Interviewer: The target is the HigA family addiction module antidote protein from Pseudomonadota.

Target sequence: MVKTHGNEFRPDYAVAPGEVLGEELEVRGMTQQELAKRTGLSPNYIVSVVQAKSSITPETALKFERTLGMPADYWLNLESEYQQALPWDYE

Starting nanobody: QVQLQESGGGLVEAGGSLRLSCLGSGLELIGWKFGWFRQAPGKEREFVASIITSLGTTNYADSVKGRFTISRDNAKNTVYLQMSSLKPEDTAVYYCAGVNPPLRRVWGQGTQVTVSS

Predicted structure:
């Protein structure tokens, strides 16, 4: 189920992993730039993941696990569900 | 400019094999979900197969399971559909499609596959 796409209704959409990441950072009081520094990922890439413009790869998921303590397969399952739910057409 | 171009279609006898290619330009495959669809004359376009490139996860329509295999080659920016044990009912225009978060979508122009008895 998708919670935040700023759209009318989109049943069967999964939550974008970037929304989960953004909420987690807010709870921890960690900025996206601090996450980038601790993971070694570029700040632009972190921004793009939070905005759901880039996917989480296995390498990224491992870095999130090491930095945030949330298992890599948690991130990868969120990504899989989100991408499987993406519609093939513009609606 | 993001584009997809299919190739590899043609005429093949029933029971034969054919490999379709979908070349992407203006994109990197990683981060995309790609799919193959087909449309026979007078019918609606139907899903055939998909692959999530970052994860390798594949999905297939029941009508093609065990006969078709979707794959990708990141170095060549190409997605493939290997078709085997082809049947006349597989005759259709085959389309490659891609979707990338958040909402970019691209469709190819299609390649004709004709399976004769």
């Amino acid at each position: 189920m998708v919670k935040t796409h700023g759209n009318e209704f989109r049943p069967d959409y999964a939550v974008a992993p970037g929304e989960v990441l953004g909420e987690e950072l807010e709870v921890r009081g960690m900025t996206q730039q601090e996450l980038a520094k601790r993971t070694g990922l570029s700040p632009n890439y972190i921004v793009s993941v939070v905005q759901a413009k880039s996917s989480i790869t296995p390498e990224t998921a491992l870095k999130f696990e090491r930095t945030l303590g949330m298992p890599a397969d948690y991130w990868l399952n969120l990504e899989s569900e989100y991408q499987q739910a993406l519609p093939w057409d513009y609606e | 400019q993001v584009q997809l171009q299919e190739s590899g279609g043609g005429l093949v006898e029933a029971g034969g094999s054919l490999r379709l290619s979908c070349l992407g330009s203006g994109l990197e495959l990683i981060g995309w979900k790609f799919g193959w669809f087909r449309q026979a004359p007078g019918k609606e376009r139907e899903f055939v197969a998909s692959i999530i490139t970052s994860l390798g996860t594949t999905n297939y329509a029941d009508s093609v399971k065990g006969r078709f295999t979707i794959s990708r080659d990141n170095a060549k920016n190409t997605v493939y559909l290997q078709m085997s044990s082809l049947k006349p009912e597989d005759t259709a225009v085959y389309y490659c499609a891609g979707v990338n978060p958040p909402l970019r979508r691209v469709w190819g122009q299609g390649t004709q596959v004709t399976v004769s008895s």

Designer: All structures and binding effects here are predictions, presumably reasonable guesses, and none is measured.

Interviewer: The first design is V99→Y/R105→M. In the binder's CDR3, V99 rests on target L86 and W88, while R105 lies along target P87 to Y90 and hydrogen-bonds to the P87 backbone. What happens?

Designer: Predicted binding is weaker, and no reliable binding pose emerges. Tyrosine may be too bulky, or the arginine may be missed; the two effects can't be separated.

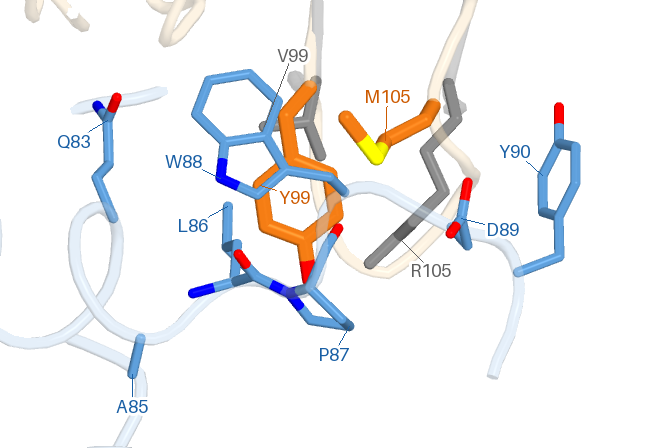
V99→Y/R105→M is overlaid on the parent's pose near target L86 to Y90, with old side chains gray, new ones orange and target residues blue. Only one of the repeated predictions is pictured each time, with dashes for its possible hydrogen bonds; the description keeps to bonds found in a majority of the models.

Interviewer: What about A97→V/R105→F? It replaces the same arginine and CDR3's A97, which touches target W88.

Designer: This is a poorer predicted binder, again with an uncertain placement. Valine might crowd W88, and phenylalanine cannot make arginine's hydrogen bond.

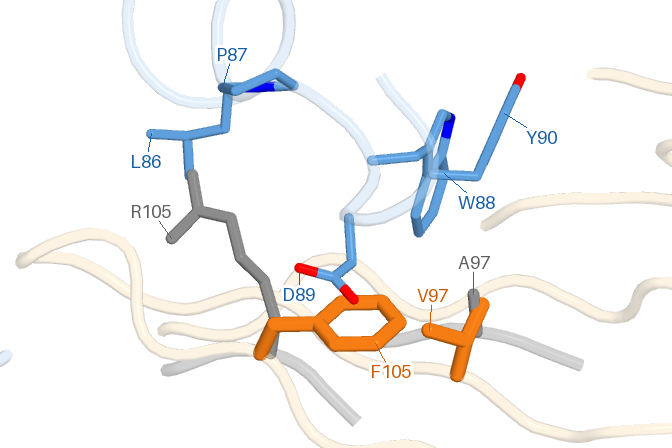
A97→V/R105→F is shown with target L86, P87, W88, D89 and Y90.

Interviewer: And P101→R/L103→R, also in CDR3? P101 sits against target Y82 and L86, and L103 grazes target Y90.

Designer: That is a predicted gain, and it becomes the parent sequence. R101 forms a salt bridge with target E79, hydrogen-bonds to the target's S54 backbone, and lies against its K53, S55 and Y82. R103 settles on Y90. Arginine's reach and charge at 101 look useful, though either mutation could contribute.

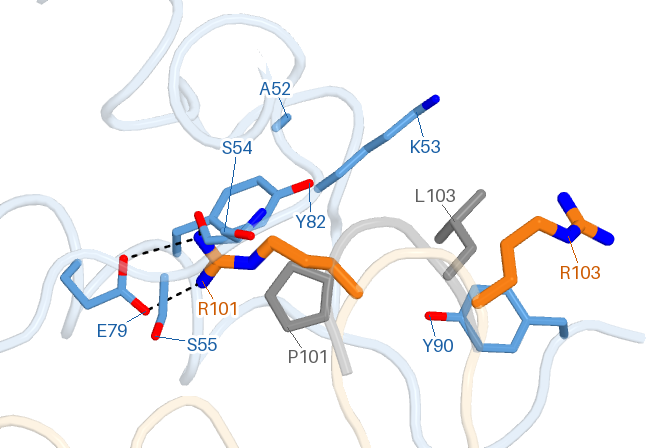
P101→R/L103→R is shown with target K53, S54, S55, E79, Y82 and Y90.

Interviewer: On that parent, how does S50→N/S54→H in CDR2 fare? Binder S50 touches target W88, while binder S54 touches target E79 and hydrogen-bonds with S80 and Q83.

Designer: Computed binding goes down. N50 keeps W88 and adds a hydrogen bond to target Q84, but H54 only skims the surface. Losing the serine's contacts at 54 may outweigh the new bond.

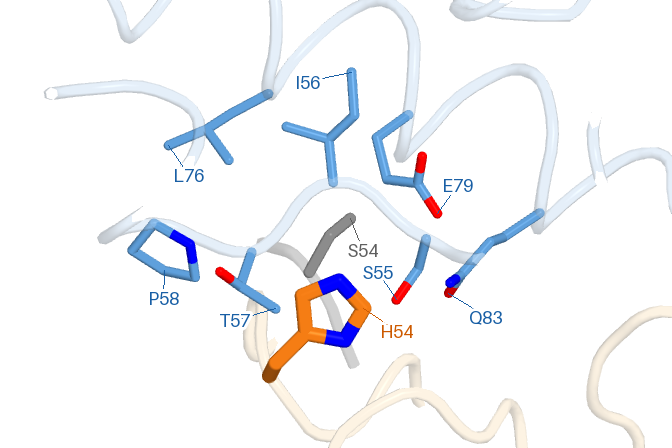
The binder's S54→H is shown with target P58, L76, E79 and Q83.

Interviewer: What does V99→K do, putting a charge where valine meets target L86 and W88?

Designer: It brings a large predicted loss, with no dependable pose. Binder K33 already bonds to the target backbone there, so a second lysine might be repelled and partly buried without a partner.

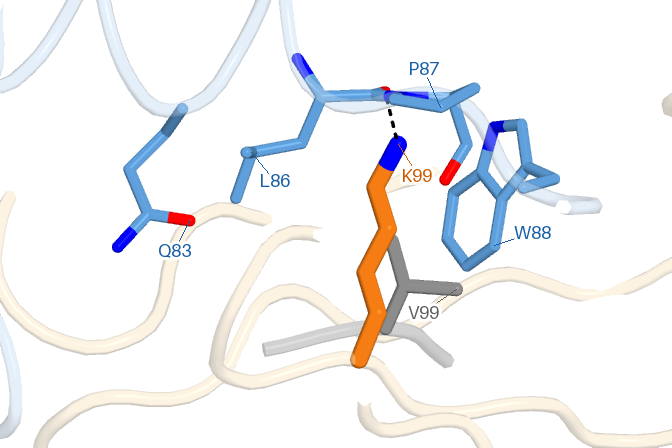
V99→K is shown with target Q83, L86, P87 and W88.

Interviewer: Consider L55→Q/R101→S. CDR2's L55 contacts target L76, N77 and S80, and R101 holds the salt bridge to target E79.

Designer: The pair is expected to reduce affinity. Q55 retains only L76, and S101 just brushes target A52, Y82 and L86. Serine is probably too short to replace arginine, though losing the leucine may also cost something.

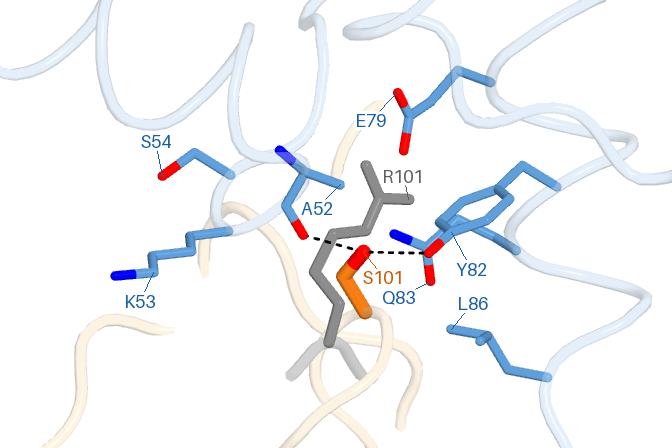
R101→S is shown with target A52, E79, Y82 and L86.

Interviewer: How about F34→W/N59→Y? CDR1's F34 hardly reaches target W88, and CDR2's N59 hardly reaches target Q84.

Designer: Predicted binding is weaker. W34 stays marginal, while Y59 rests on Q84 and hydrogen-bonds to it and to target S80. Those added contacts don't explain the result.

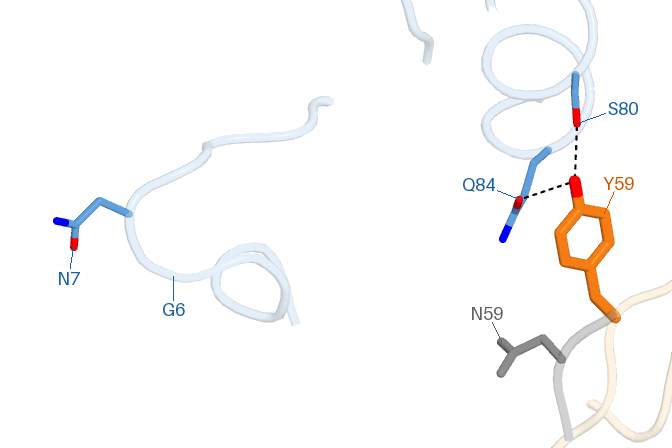
N59→Y is shown with target G6, N7, S80 and Q84.

Interviewer: Suppose R101→Y comes alone, replacing the arginine that spans target K53 to S55, Y82 and E79.

Designer: Computed binding goes down. Tyrosine covers much the same surface and hydrogen-bonds to E79, but the salt bridge and the bond to the target's S54 backbone disappear. This single mutation suggests that the site rewards arginine's charge and hydrogen bonding beyond simple coverage.

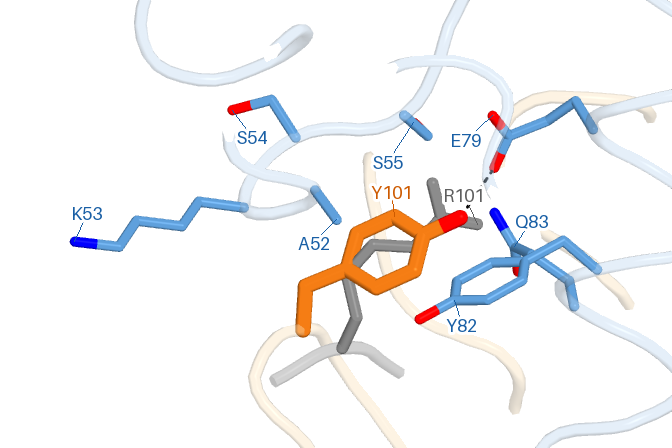
R101→Y is shown with target A52 to S55, E79 and Y82.

Interviewer: And R101→Y/R103→F, which also replaces the arginine resting on target Y90?

Designer: It is a poorer predicted binder than the parent sequence. Y101 behaves as before, and F103 contacts target F9 instead of Y90. That aromatic contact apparently cannot make up for the arginines.

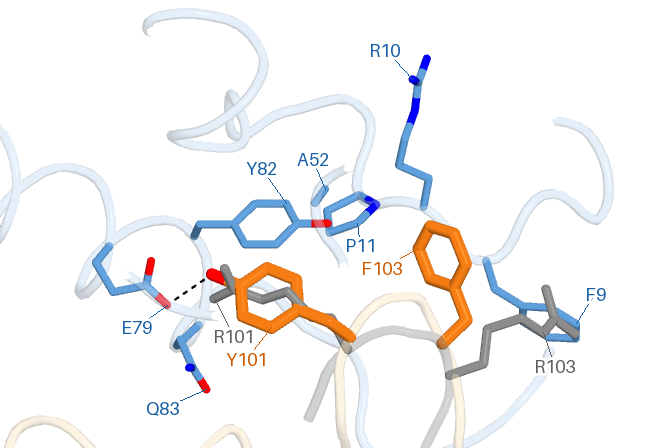
R101→Y/R103→F is shown with target F9, A52, E79 and Y82.

Interviewer: What about K33→P/R103→Y? R103 touches target Y90. CDR1's K33 lies against target Q83, Q84, L86 and W88, bonding to the backbone of Q84 and L86.

Designer: Predicted binding is far weaker, and the binder has no trustworthy placement. Proline cannot donate those hydrogen bonds and may distort the binder's backbone. It is my main suspect, although it isn't isolated here.

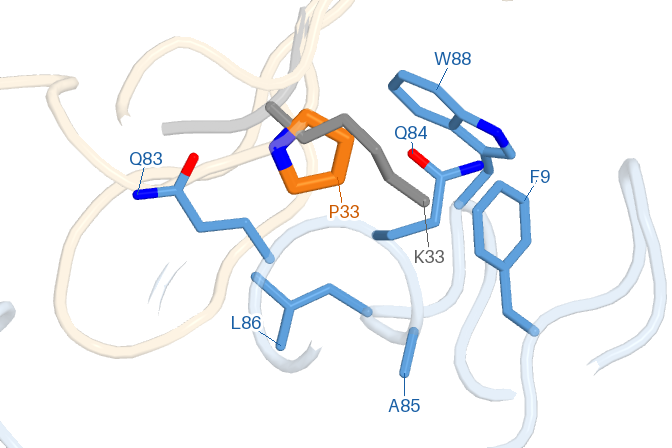
K33→P is overlaid on the parent's pose near target Q83, Q84, L86 and W88.

Interviewer: F34→W/S50→V changes two neighbors of target W88, with F34 at its fringe and S50 against it. What follows?

Designer: A predicted loss. W34 still only grazes W88, and V50 touches it as serine does. The direct contacts offer no clear reason.

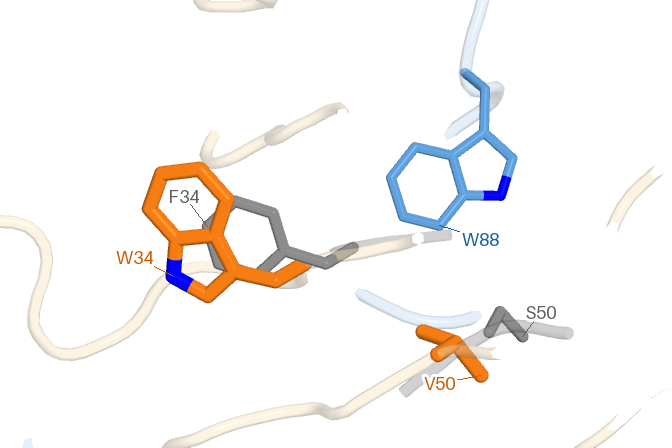
F34→W/S50→V is shown with target W88.

Interviewer: Take G31→R/R101→Y. CDR1's G31 lightly touches target S55 and Q83, and R101 pairs with target E79.

Designer: This is expected to reduce affinity. The binder shifts on the target, R31 only brushes target S54, and Y101 again hydrogen-bonds to E79. An arginine at 31 doesn't seem to substitute for the one at 101.

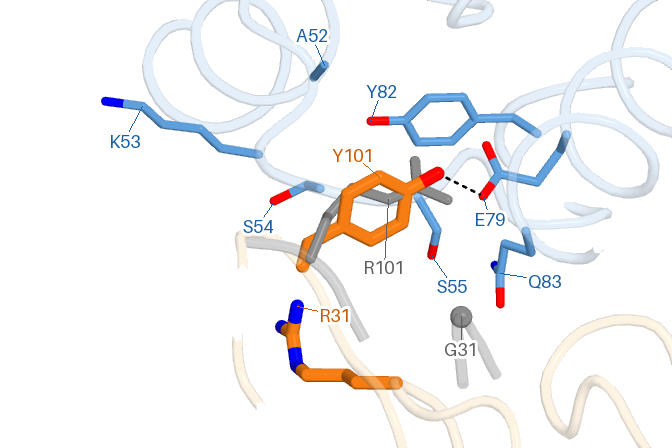
G31→R/R101→Y is shown with target A52 to S55, E79, Y82 and Q83.

Interviewer: What does I52→L do in CDR2, where isoleucine meets target S80, Q83 and Q84?

Designer: Computed binding is essentially unchanged, so the parent sequence keeps I52. Leucine touches the same residues, presumably because its size and hydrophobicity are so similar.

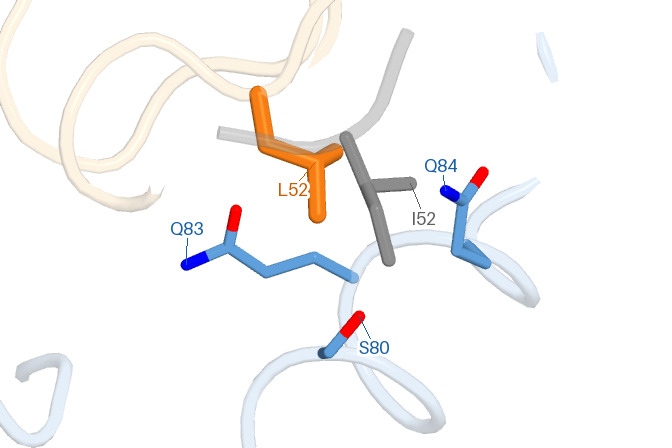
I52→L is shown with target S80, Q83 and Q84.

Interviewer: And the binder's S54→I? That serine touches target E79, bonds to the target's S80 backbone, and uses its own backbone to bond to target Q83.

Designer: Predicted binding is stronger, and I54 joins R101 and R103 in the parent sequence. It nestles against target P58 and L76 as well as E79, S80 and Q83. Covering the nonpolar P58 and L76 probably repays the lost hydrogen bonds, whereas the more polar histidine never settles there.

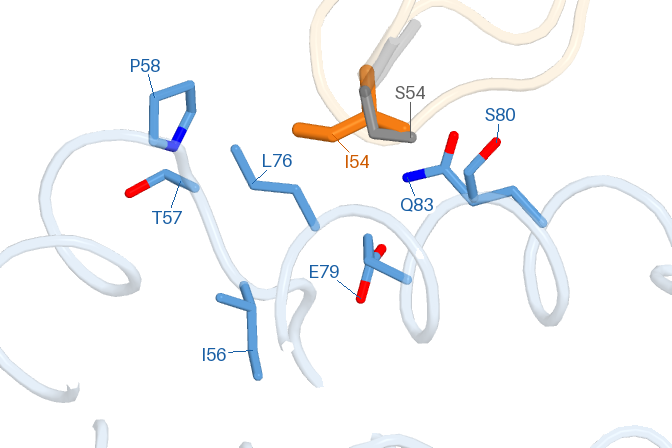
The binder's S54→I is shown with target P58, L76, E79, S80 and Q83.

Interviewer: From there, what about K33→M/V99→K? K33 bonds to the backbone of target Q84 and L86 and touches Q84 and W88. V99 rests on L86 and W88.

Designer: Computed binding goes up, and both mutations enter the parent sequence. K99 hydrogen-bonds to the backbone of target Q83, Q84 and L86 while keeping valine's contacts, and M33 lies against Q83, Q84 and W88. In effect, the lysine moves from CDR1 to CDR3. Since V99→K is a large predicted loss on the earlier parent with K33 present, I infer that these backbone carbonyls accommodate one lysine but not two.

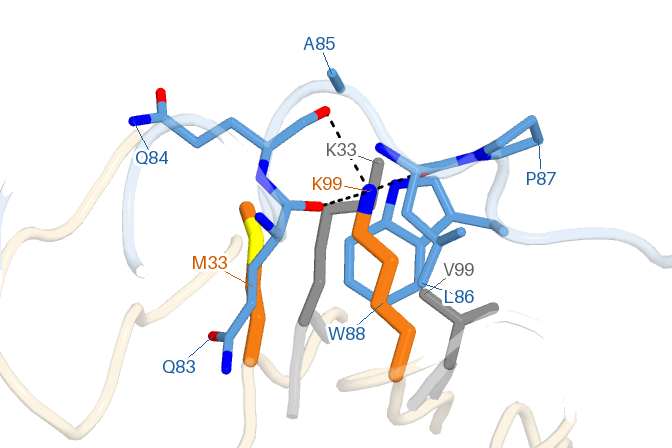
K33→M/V99→K is shown with target Q83, Q84, L86 and W88.

Interviewer: How does I52→F fare? In this parent, the isoleucine contacts only target Q84.

Designer: It is a much poorer predicted binder. F52 lies on target E79, S80 and Q83 instead. Meanwhile, binder I30 loses target P58, binder G31 loses its bond to target S55, and binder I54 loses E79. Unlike leucine, the ring may be big enough to push neighboring contacts apart.

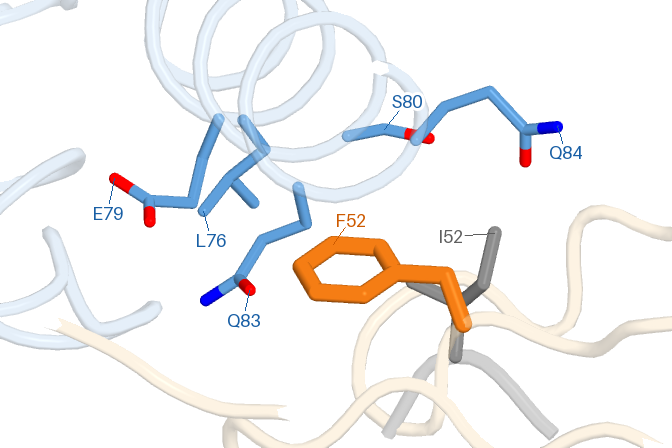
I52→F is shown with target E79, S80, Q83 and Q84.

Interviewer: And K99→V/R101→T? K99 bonds to the target backbone at Q83, Q84 and L86, while R101 bonds to it at A52 and S54 and pairs with E79.

Designer: That is expected to reduce affinity sharply. V99 still touches target L86 and W88, and T101 touches target K53 and S54, but those hydrogen bonds and the salt bridge are gone. With methionine at 33, neither position offers the carbonyls a lysine. Both mutations plausibly contribute.

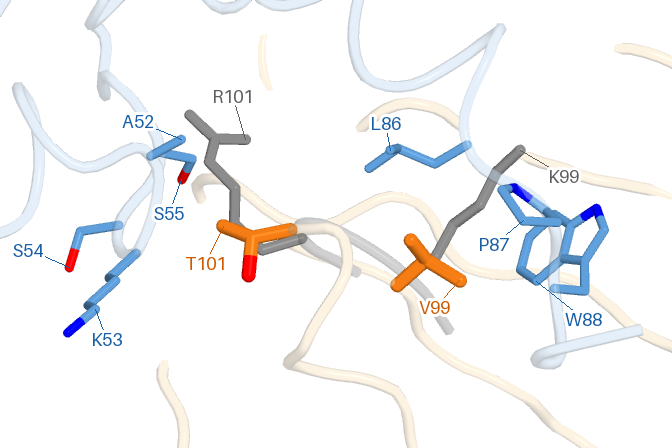
K99→V/R101→T is shown with target K53, S54, L86 and W88.

Interviewer: Which design is best overall?

Designer: The one carrying K33→M/S54→I/V99→K/P101→R/L103→R. It is a far better predicted binder than the start, and its interface is modelled with confidence.

Its sequence: QVQLQESGGGLVEAGGSLRLSCLGSGLELIGWMFGWFRQAPGKEREFVASIITILGTTNYADSVKGRFTISRDNAKNTVYLQMSSLKPEDTAVYYCAGKNRPRRRVWGQGTQVTVSS

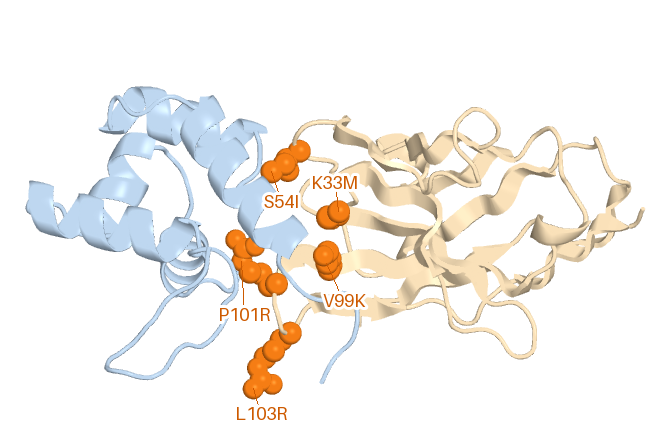
The whole final complex shows the target in pale blue and the binder in pale orange, with side chains that differ from the start as orange spheres.

Interviewer: So what does this target want from a binder?

Designer: The predictions favor two well-placed positive charges. One is a lysine facing the backbone carbonyls of target Q83, Q84 and L86, best supplied from position 99 with methionine at 33. The other is arginine at 101, reaching target E79 and the backbone of A52 and S54.

They also favor aliphatic side chains in CDR2: isoleucine at 54 over target P58 and L76, leucine beside it at 55, and something of isoleucine's size at 52. Target W88 is surrounded by binder M33, F37, A97, K99 and W107, while binder R103, R105 and W107 hydrogen-bond along target P87 to Y90.

They disfavor lysines at both 33 and 99, phenylalanine at 52 and tyrosine at 101. Judging only from paired mutations, they also caution against proline at 33, short side chains at 101, hydrophobic replacements for R105, and extra bulk at 34, 50 or 97 around target W88.